# Shaping a nanobody against a Pseudomonas immunity protein

The surface this nanobody covers is a stretch of helix, the loop that follows it and a few neighboring side chains, a mix of nonpolar groups, exposed backbone and charges. It belongs to Immunity protein 50 of a polymorphic toxin system from Pseudomonas, and the sequence may represent just one domain.

Target sequence: MMFYYVEPEVAGGLGDGAVMDTAVNPPLVSELEYEFSGWLGDELLESFPCFVVTKNLAAALMRYQFTGFVLDAVVVTKTEEFNIIHPSTILPGFHWLKVHGVAGVSDFGIAQDCRLVVSEVALGVIRGCRFDHADVEVYSKA

Starting nanobody: QVQLVESGGGLVQVGGSLRLSCVVSGSLPIPFRVGWYRQAPGKRREMVADITLSDDIEYAGSVKGRFTISRDNAKKTSYLQMNNVKPEDTGVYYCRLGYVLEYWGQGTQVTVSS

Predicted structure:
């Protein structure tokens, strides 16, 4: 089975409501706020060390019993810049995609360099949704 | 092996209607995202319509309100309903399936005549 590095669109940062422990690397996040500053329309987004997915992509992922993640709540907010640049954009609902799997083994995993790694079938589901602004390359276990 | 076959092209009068079909053969582990593209002679291939796994639809501005994309997952078929066709709609129409790799059909010719 083929695996792929995925570097999703960064549409914002962690907002003030995020709770994290920065004594570890990568930081351990226990409550997530994703604060949008822009959005090019991708349904899988990143703000290191976290990922978020639209409710539509989350539902699609759950149909296939993929390994290596759980879904959790996320608070979504917008910067003032977002409202200026995207005055008519309505954000969909989002979930926190919490990845805990092993890169190249689980359908969702984190590599040693902290990049997201997904299986071929998981990538197929992700690309079945809006997903036009990510960097994707073949994963090879070193 | 995945293959896409377009059909339903042909000659249609200005203002008329035509329905294109794209049948996906082979096995995919998921429902498919499908797009319709067209290429006029001497021009680049352009997107016409696209439908995601969650039925989110996008149209090119030049066809919005006139064309309708749909998908029947049980038949593994996408349809492009073309209404009120114009001369600029003439071209070869391709379906595109997005998965890990992209797959294209062979194309079906649509010719709009006055």
């Amino acid at each position: 089975m083929m695996f792929y590095y995925v570097e999703p669109e960064v549409a914002g940062g962690l907002g003030d409501g995020a709770v994290m422990d920065t004594a570890v690397n990568p930081p351990l996040v226990s409550e997530l706020e994703y604060e949008f500053s822009g959005w090019l329309g991708d349904e899988l987004l990143e703000s290191f060390p976290c990922f978020v997915v639209t409710k539509n992509l989350a539902a699609a992922l759950m149909r296939y019993q993929f390994t290596g993640f759980v879904l959790d709540a996320v608070v979504v907010t917008k910067t003032e810049e977002f409202n200026i640049i995207h005055p008519s954009t309505i954000l969909p609902g989002f979930h926190w995609l919490k990845v805990h799997g092993v890169a190249g083994v689980s359908d969702f995993g984190i590599a040693q360099d902290c990049r997201l790694v997904v299986s071929e079938v998981a990538l197929g589901v992700i690309r079945g949704c809006r997903f036009d602004h990510a960097d994707v390359e073949v994963y090879s276990k070193a | 092996q995945v293959q896409l076959v377009e059909s339903g092209g042909g000659l249609v009068q200005v203002g008329g209607s035509l329905r294109l079909s794209c049948v996906v053969s082979g096995s995919l582990p998921i429902p498919f995202r499908v797009g319709w593209y067209r290429q006029a002679p001497g021009k680049r291939r352009e997107m016409v319509a696209d439908i995601t796994l969650s039925d989110d639809i996008e149209y090119a501005g030049s066809v919005k309100g006139r064309f309708t994309i749909s998908r029947d997952n049980a038949k593994k078929t996408s349809y492009l309903q073309m209404n009120n066709v114009k001369p600029e709609d003439t071209g070869v129409y391709y379906c595109r399936l997005g998965y890990v790799l992209e797959y294209w059909g062979q194309g079906t010719q649509v010719t709009v005549s006055s």

Every structure and outcome here is computed, and nothing comes from a binding measurement. Residues are numbered sequentially along each chain, not by an antibody scheme. Each step changes the binder and is compared with the parent, the best design so far.

## 1. D56->N

In the binder's CDR2, D56 makes a salt bridge and a backbone hydrogen bond with target R130. Can a neutral amide of similar shape take its place?

Prediction: Computed binding goes down, and the parent stays. No reliable pose emerges, but since asparagine mainly removes the charge, the attraction to R130 probably matters.

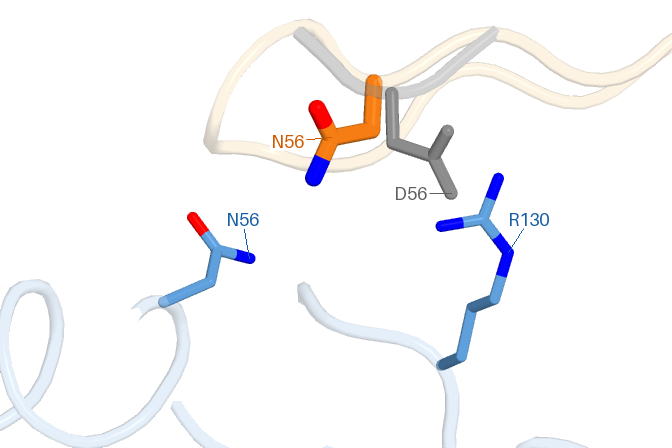
D56->N beside target N56 and R130, with the old side chain gray, the new one orange and target residues blue. Dashes in these pictures mark polar contacts in a single prediction; the text counts only contacts that most of the models share.

## 2. R33->N + L53->Q

Binder R33, in CDR1, rests on target G128 and hydrogen-bonds to the C129 backbone, near the like charge of R130. Binder L53, in CDR2, covers target V125 and G128 and shares a backbone hydrogen bond with the latter. What happens when both become amides?

Prediction: The pair underperforms in silico and is dropped. Its placement is uncertain. Losing arginine's reach or leucine's nonpolar surface could be responsible.

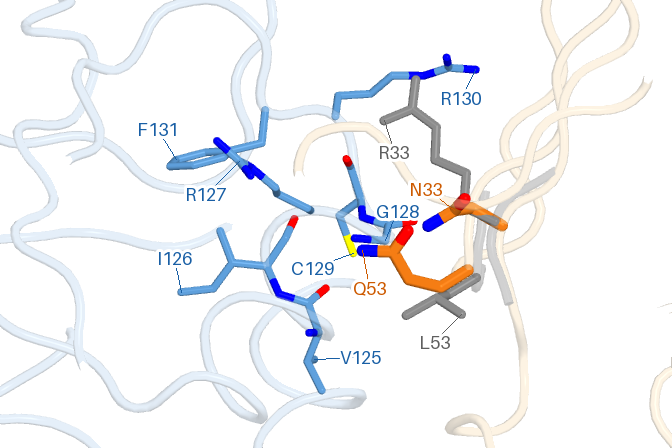
R33->N + L53->Q laid onto the parent's pose, along target V125 through F131.

## 3. T52->I + Y99->G

Binder T52, in CDR2, lies against target C129 and R130, while Y99 in CDR3 covers target G124. How does the design fare with a greasier residue at one site and no side chain at the other?

Prediction: Predicted affinity is lower, so neither change is kept. There is no dependable pose. Isoleucine may crowd the target loop, and glycine may uncover the helix or loosen CDR3.

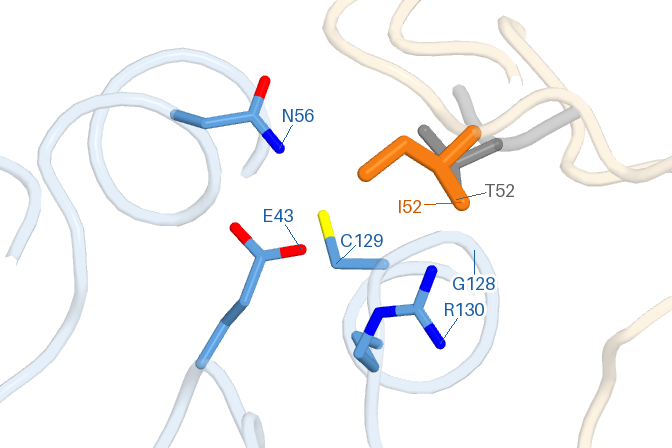
T52->I near target G128, C129 and R130.

## 4. T52->S

Here binder T52, still against target C129 and R130, changes alone. Serine retains its hydroxyl and gives up its methyl. Does that matter?

Prediction: The change is expected to hurt, and threonine remains. The variant has no trustworthy pose, though the result suggests that the methyl fills space or steadies CDR2.

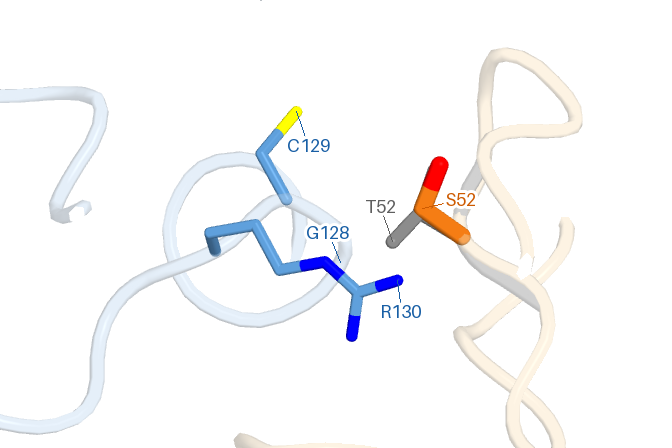
T52->S laid onto the parent's pose, beside target G128, C129 and R130.

## 5. S54->T

Binder S54, in CDR2, touches N56 on a target helix. What does adding a methyl do here?

Prediction: Computed binding goes up, and this becomes the parent. T54 keeps the contact and adds a hydrogen bond to target N56, perhaps because branching holds its hydroxyl in a useful orientation.

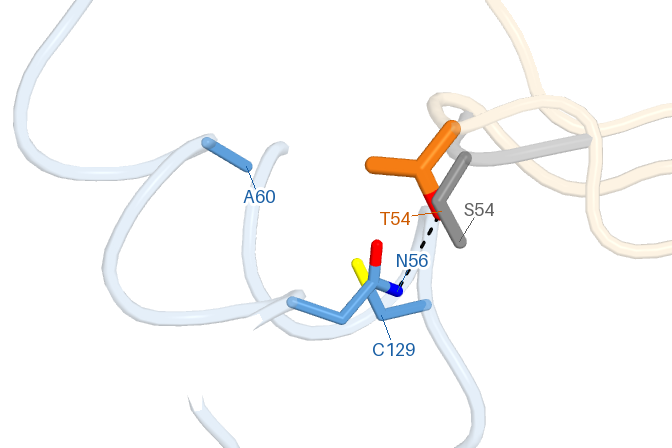
S54->T with target N56, A60 and C129.

## 6. R33->H + T52->L

In this parent, binder R33 forms a salt bridge with target D132 alongside its contacts with G128 and C129. Binder T52 still meets target C129 and R130. How do histidine and leucine compare?

Prediction: Predicted affinity is far lower, and the parent stands. No pose can be trusted. Histidine is shorter and mostly neutral, so it may miss arginine's polar partners, while leucine may fit poorly in threonine's space.

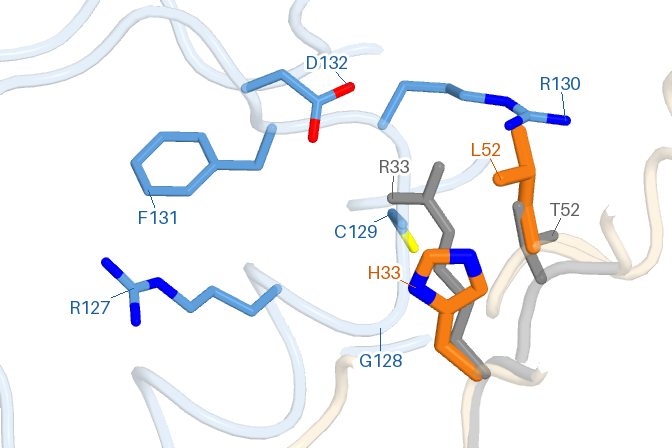
R33->H + T52->L laid onto the parent's pose, along target R127 through D132.

## 7. L53->I + G98->E

Binder L53 sits over target V125 and G128, whereas G98 in CDR3 has no consistent partner. What follows from moving the leucine's branch and adding an acid?

Prediction: The pair outperforms the parent in silico and is carried forward. I53 preserves leucine's contacts and also reaches target C129. E98 lies along target R127 and forms a salt bridge with it. Either gain could explain the result.

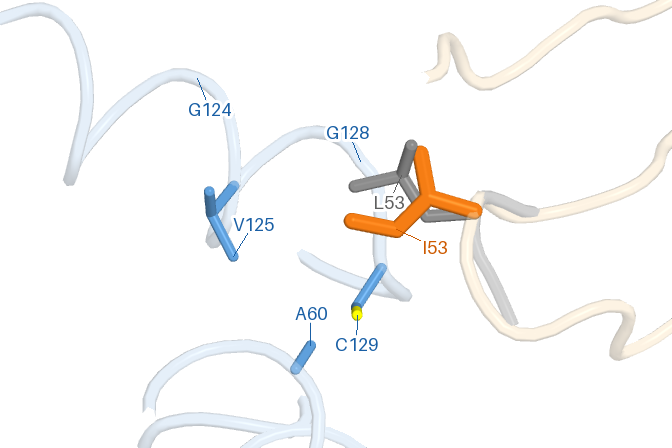
L53->I among target V125, G128 and C129.

## 8. D56->Y + E58->W

The binder's CDR2 acids D56 and E58 each form a salt bridge with target R130. Aromatic rings can also pair with arginine, so how does this exchange turn out?

Prediction: Computed binding goes down sharply, and the acids stay. Y56 touches R130 and hydrogen-bonds to it, but W58 finds no lasting partner. In CDR1, P29 loses target V121, and I30 loses target Y64 and G124. The rings apparently cannot replace the charge attraction.

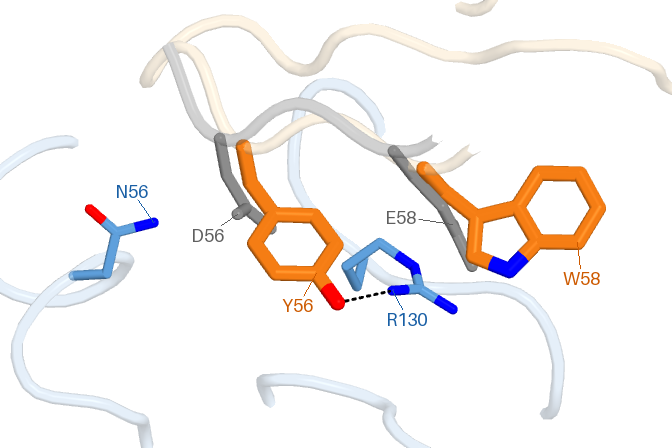
D56->Y + E58->W near target N56 and R130.

## 9. I53->T

Binder I53 nestles against target V125, G128 and C129. Threonine branches in the same way but is smaller and polar. Which does the site prefer?

Prediction: Threonine underperforms in silico, so isoleucine is retained. T53 keeps the backbone pairing with G128 and adds a hydrogen bond there, but loses V125 and C129. The same CDR1 contacts disappear as in step 8. Nonpolar packing seems worth more here than the added bond.

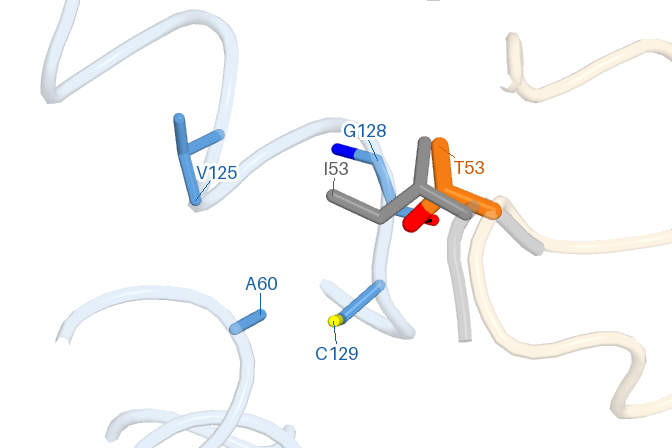
I53->T beside target V125, G128 and C129.

## 10. I53->S + I57->D

Binder I53 spans target V125, G128 and C129, while I57, also in CDR2, only grazes target R130. What if the first shrinks and the second turns acidic?

Prediction: Together they are expected to hurt, and both are discarded. S53 behaves like threonine, bonding to G128 while losing V125 and C129, with the same CDR1 losses. D57 still hardly reaches R130. Lost packing is again the likely cause, though the acid may contribute.

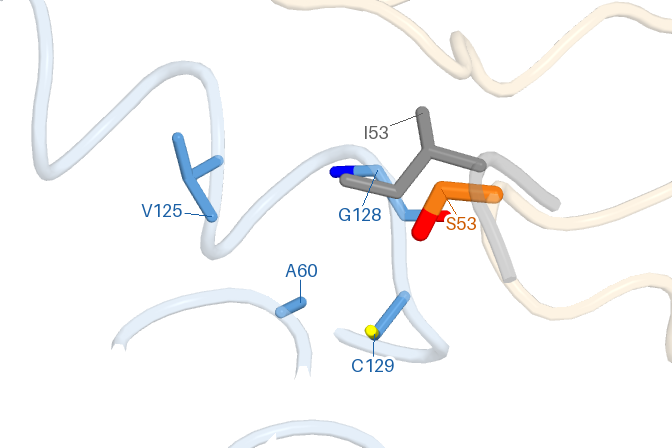
I53->S beside target V125, G128 and C129.

## 11. P29->F + V100->W

Binder P29 touches target V121. In CDR3, V100 fits among target Y4, E120 and L123 and makes a backbone hydrogen bond to R127. What do large aromatics do at these sites?

Prediction: The variant underperforms in silico by a wide margin and is set aside. It has no convincing pose. Tryptophan may be too bulky for valine's niche, and removing proline may reshape CDR1.

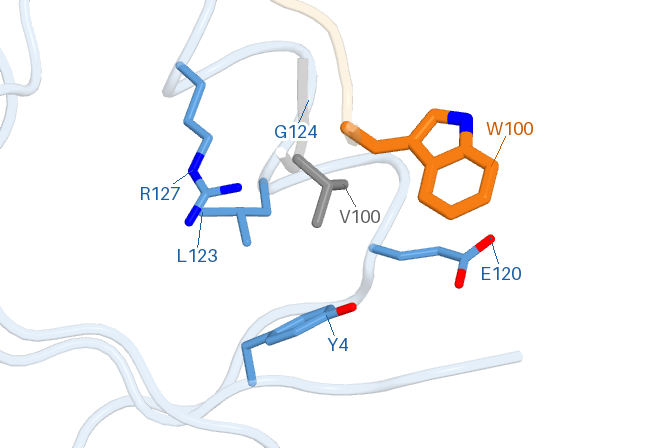
V100->W with target Y4, E120, L123 and R127.

## 12. E98->I

Binder E98 lies along target R127 and pairs with its charge. What happens when the acid becomes a branched hydrocarbon?

Prediction: Predicted affinity is higher, making this the parent. I98 still rests on R127, without the salt bridge. The contacts alone do not explain the gain. Possibly isoleucine suits arginine's nonpolar stem and avoids the cost of stripping water from an acid.

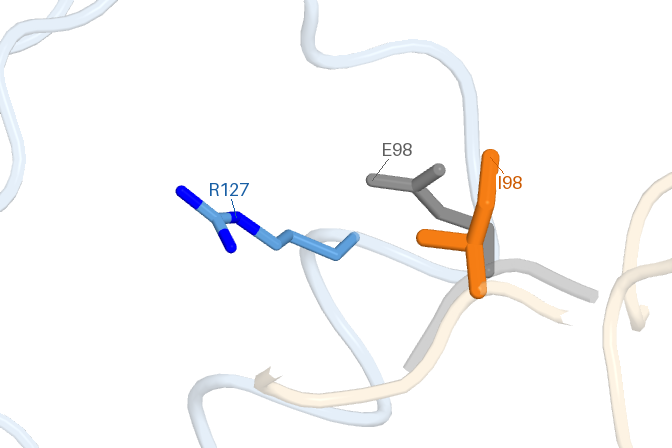
E98->I next to target R127.

## 13. I30->P

Binder I30, in CDR1, contacts target Y64, G124 and V125. Proline is more compact and restricts the backbone. How does the design respond?

Prediction: Computed binding goes down, and I30 stays. P30 makes no persistent contact, binder P29 leaves target V121, and binder T54 loses its hydrogen bond to target N56. Proline may both remove packing and bend the loop away.

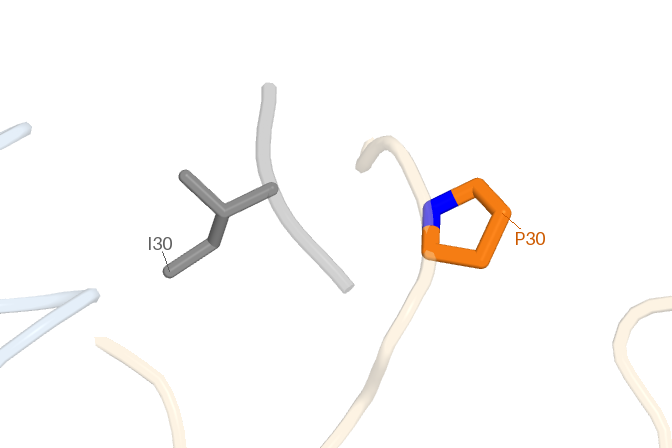
I30->P with the old binder laid onto the new pose and no target residue near enough to draw.

## 14. L101->H + E102->D

Neither L101 nor E102, in the binder's CDR3, makes steady contact with the target. Do a polar ring and a shorter acid make any difference?

Prediction: The pair is expected to help and joins the parent. D102 forms a salt bridge with target R127, and H101 brushes target Y4 and R127. Binder Y99 gains a backbone hydrogen bond to R127, although binder R96 now brings a like charge near it. Binder P29 loses target V121, and binder I30 loses Y64 and G124. Closer engagement of R127 plausibly outweighs these costs, but neither change can be credited alone.

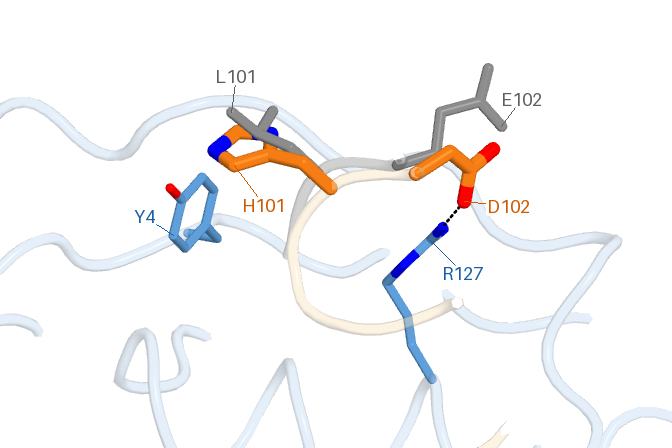
L101->H + E102->D near target Y4 and R127.

## 15. D56->E + R96->E

Binder D56 holds target R130 by a salt bridge and a backbone hydrogen bond, and R96 in CDR3 sits near the target's positive R127. What comes of lengthening the acid and reversing R96's charge?

Prediction: Predicted affinity is lower, and the parent is unchanged. E56 loses R130 and approaches the target's negative E43, while E96 finds no stable partner. The CDR1 contacts return, but binder I53 loses target C129. A misplaced charge at 56 is a likely cause, though it is not isolated.

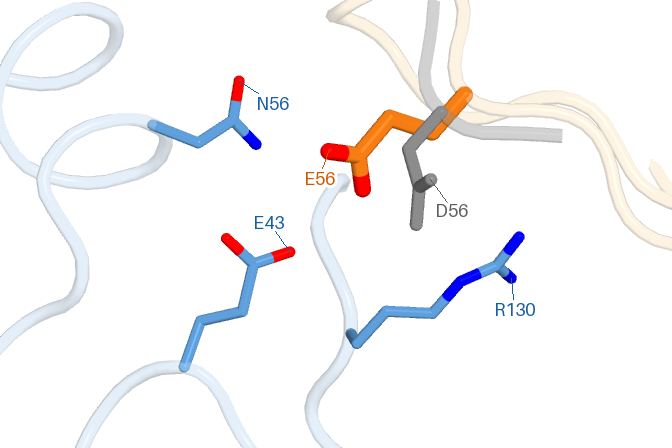
D56->E with target E43, N56 and R130.

## 16. I53->W + V100->L

Binder I53 covers target V125, G128 and C129, and binder V100 meets target Y4, E120, L123 and R127. What if both side chains grow?

Prediction: The changes are expected to hurt badly, and neither is adopted. W53 loses C129 but reaches target A60, R63 and Y64 and hydrogen-bonds to the V125 backbone. Binder I30 regains its packing. L100 keeps only E120 and L123, losing Y4 and the backbone bond to R127. The added bulk may unseat CDR3, so a wider footprint need not mean a better fit.

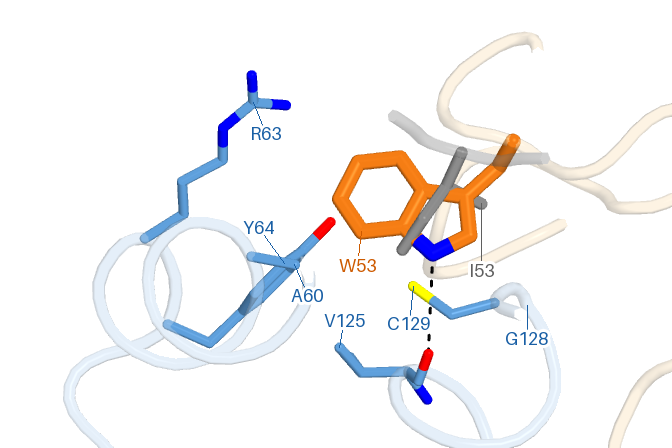
I53->W among target A60, R63, Y64, V125 and G128.

## 17. E58->D

Binder E58 forms a salt bridge with target R130. Does the length of this acid matter?

Prediction: Computed binding is about the same, so the parent stays. D58 scarcely reaches R130, which suggests that this salt bridge contributes little.

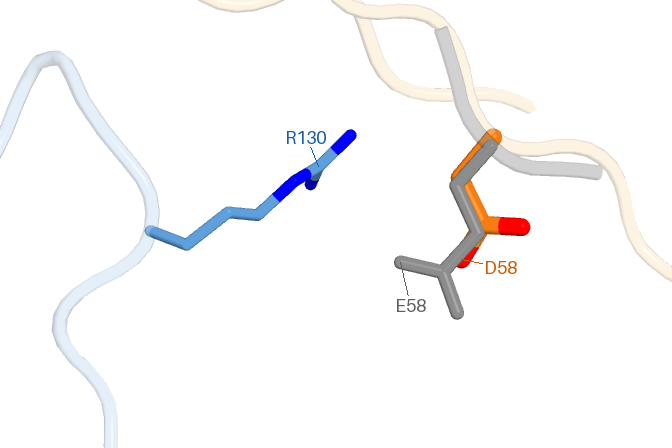
E58->D beside target R130.

## 18. E58->M

Binder E58 still pairs with target R130. What if its charge is removed while its reach is roughly preserved?

Prediction: Predicted affinity is essentially level, and E58 is kept. M58 lies against R130, and binder T54 regains its hydrogen bond to target N56. These contacts may offset a salt bridge that was modest to begin with.

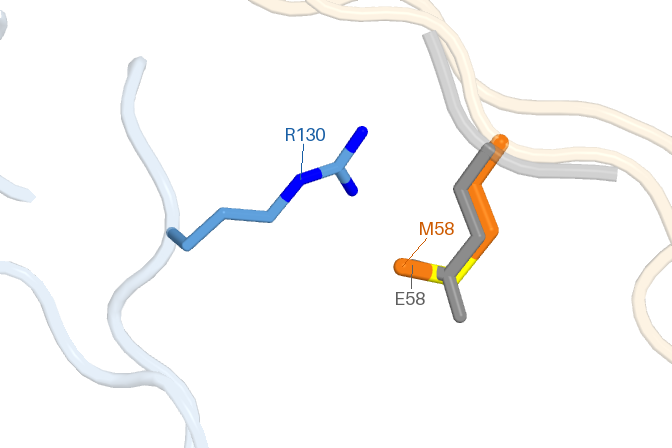
E58->M beside target R130.

## What the predictions favor

The best design carries L53->I + S54->T + G98->I + L101->H + E102->D. It far outperforms the start in silico, and its interface is modelled with confidence.

Final nanobody: QVQLVESGGGLVQVGGSLRLSCVVSGSLPIPFRVGWYRQAPGKRREMVADITITDDIEYAGSVKGRFTISRDNAKKTSYLQMNNVKPEDTGVYYCRLIYVHDYWGQGTQVTVSS

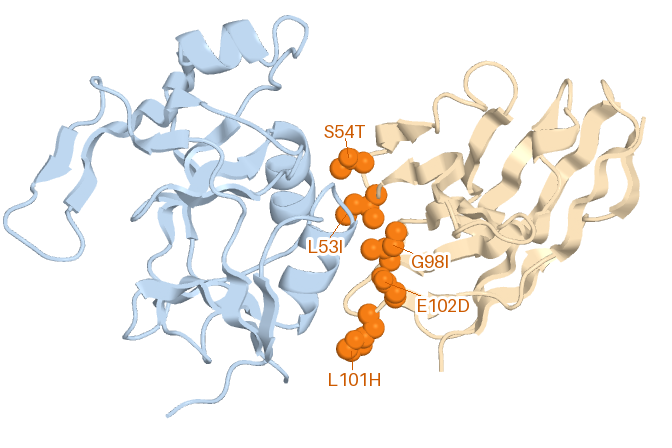
The final complex, with the target pale blue, the binder pale orange and side chains that differ from the start as orange spheres.

The predictions favor a binder that grips target R127 and R130 and fits closely over the backbone between them. Binder D50, D56 and E58 gather around R130, but are not equivalent. Position 56 favors aspartate, apparently for both charge and length, whereas 58 tolerates aspartate or methionine and D50 is untested. At target R127, the favored arrangement is nonpolar packing from binder I98, backbone hydrogen bonds from Y99 and V100, and a salt bridge from D102, introduced together with H101.

Elsewhere on the binder, compact branched side chains do best: threonine at 52 and 54, isoleucine at 53 and valine at 100. Binder R33 reaches the target backbone and seems worth keeping, though it, Y99 and V100 are only ever changed alongside other residues. Contacts from binder P29 and I30 appear expendable, yet proline at 30 is disfavored.

The predictions argue against small polar residues at 53, a neutral residue at 56 and extra bulk at 52, 53 or 100, with the evidence on bulk coming from paired changes. On this surface, a snug fit and well-placed charges are expected to count for more than simply adding contacts.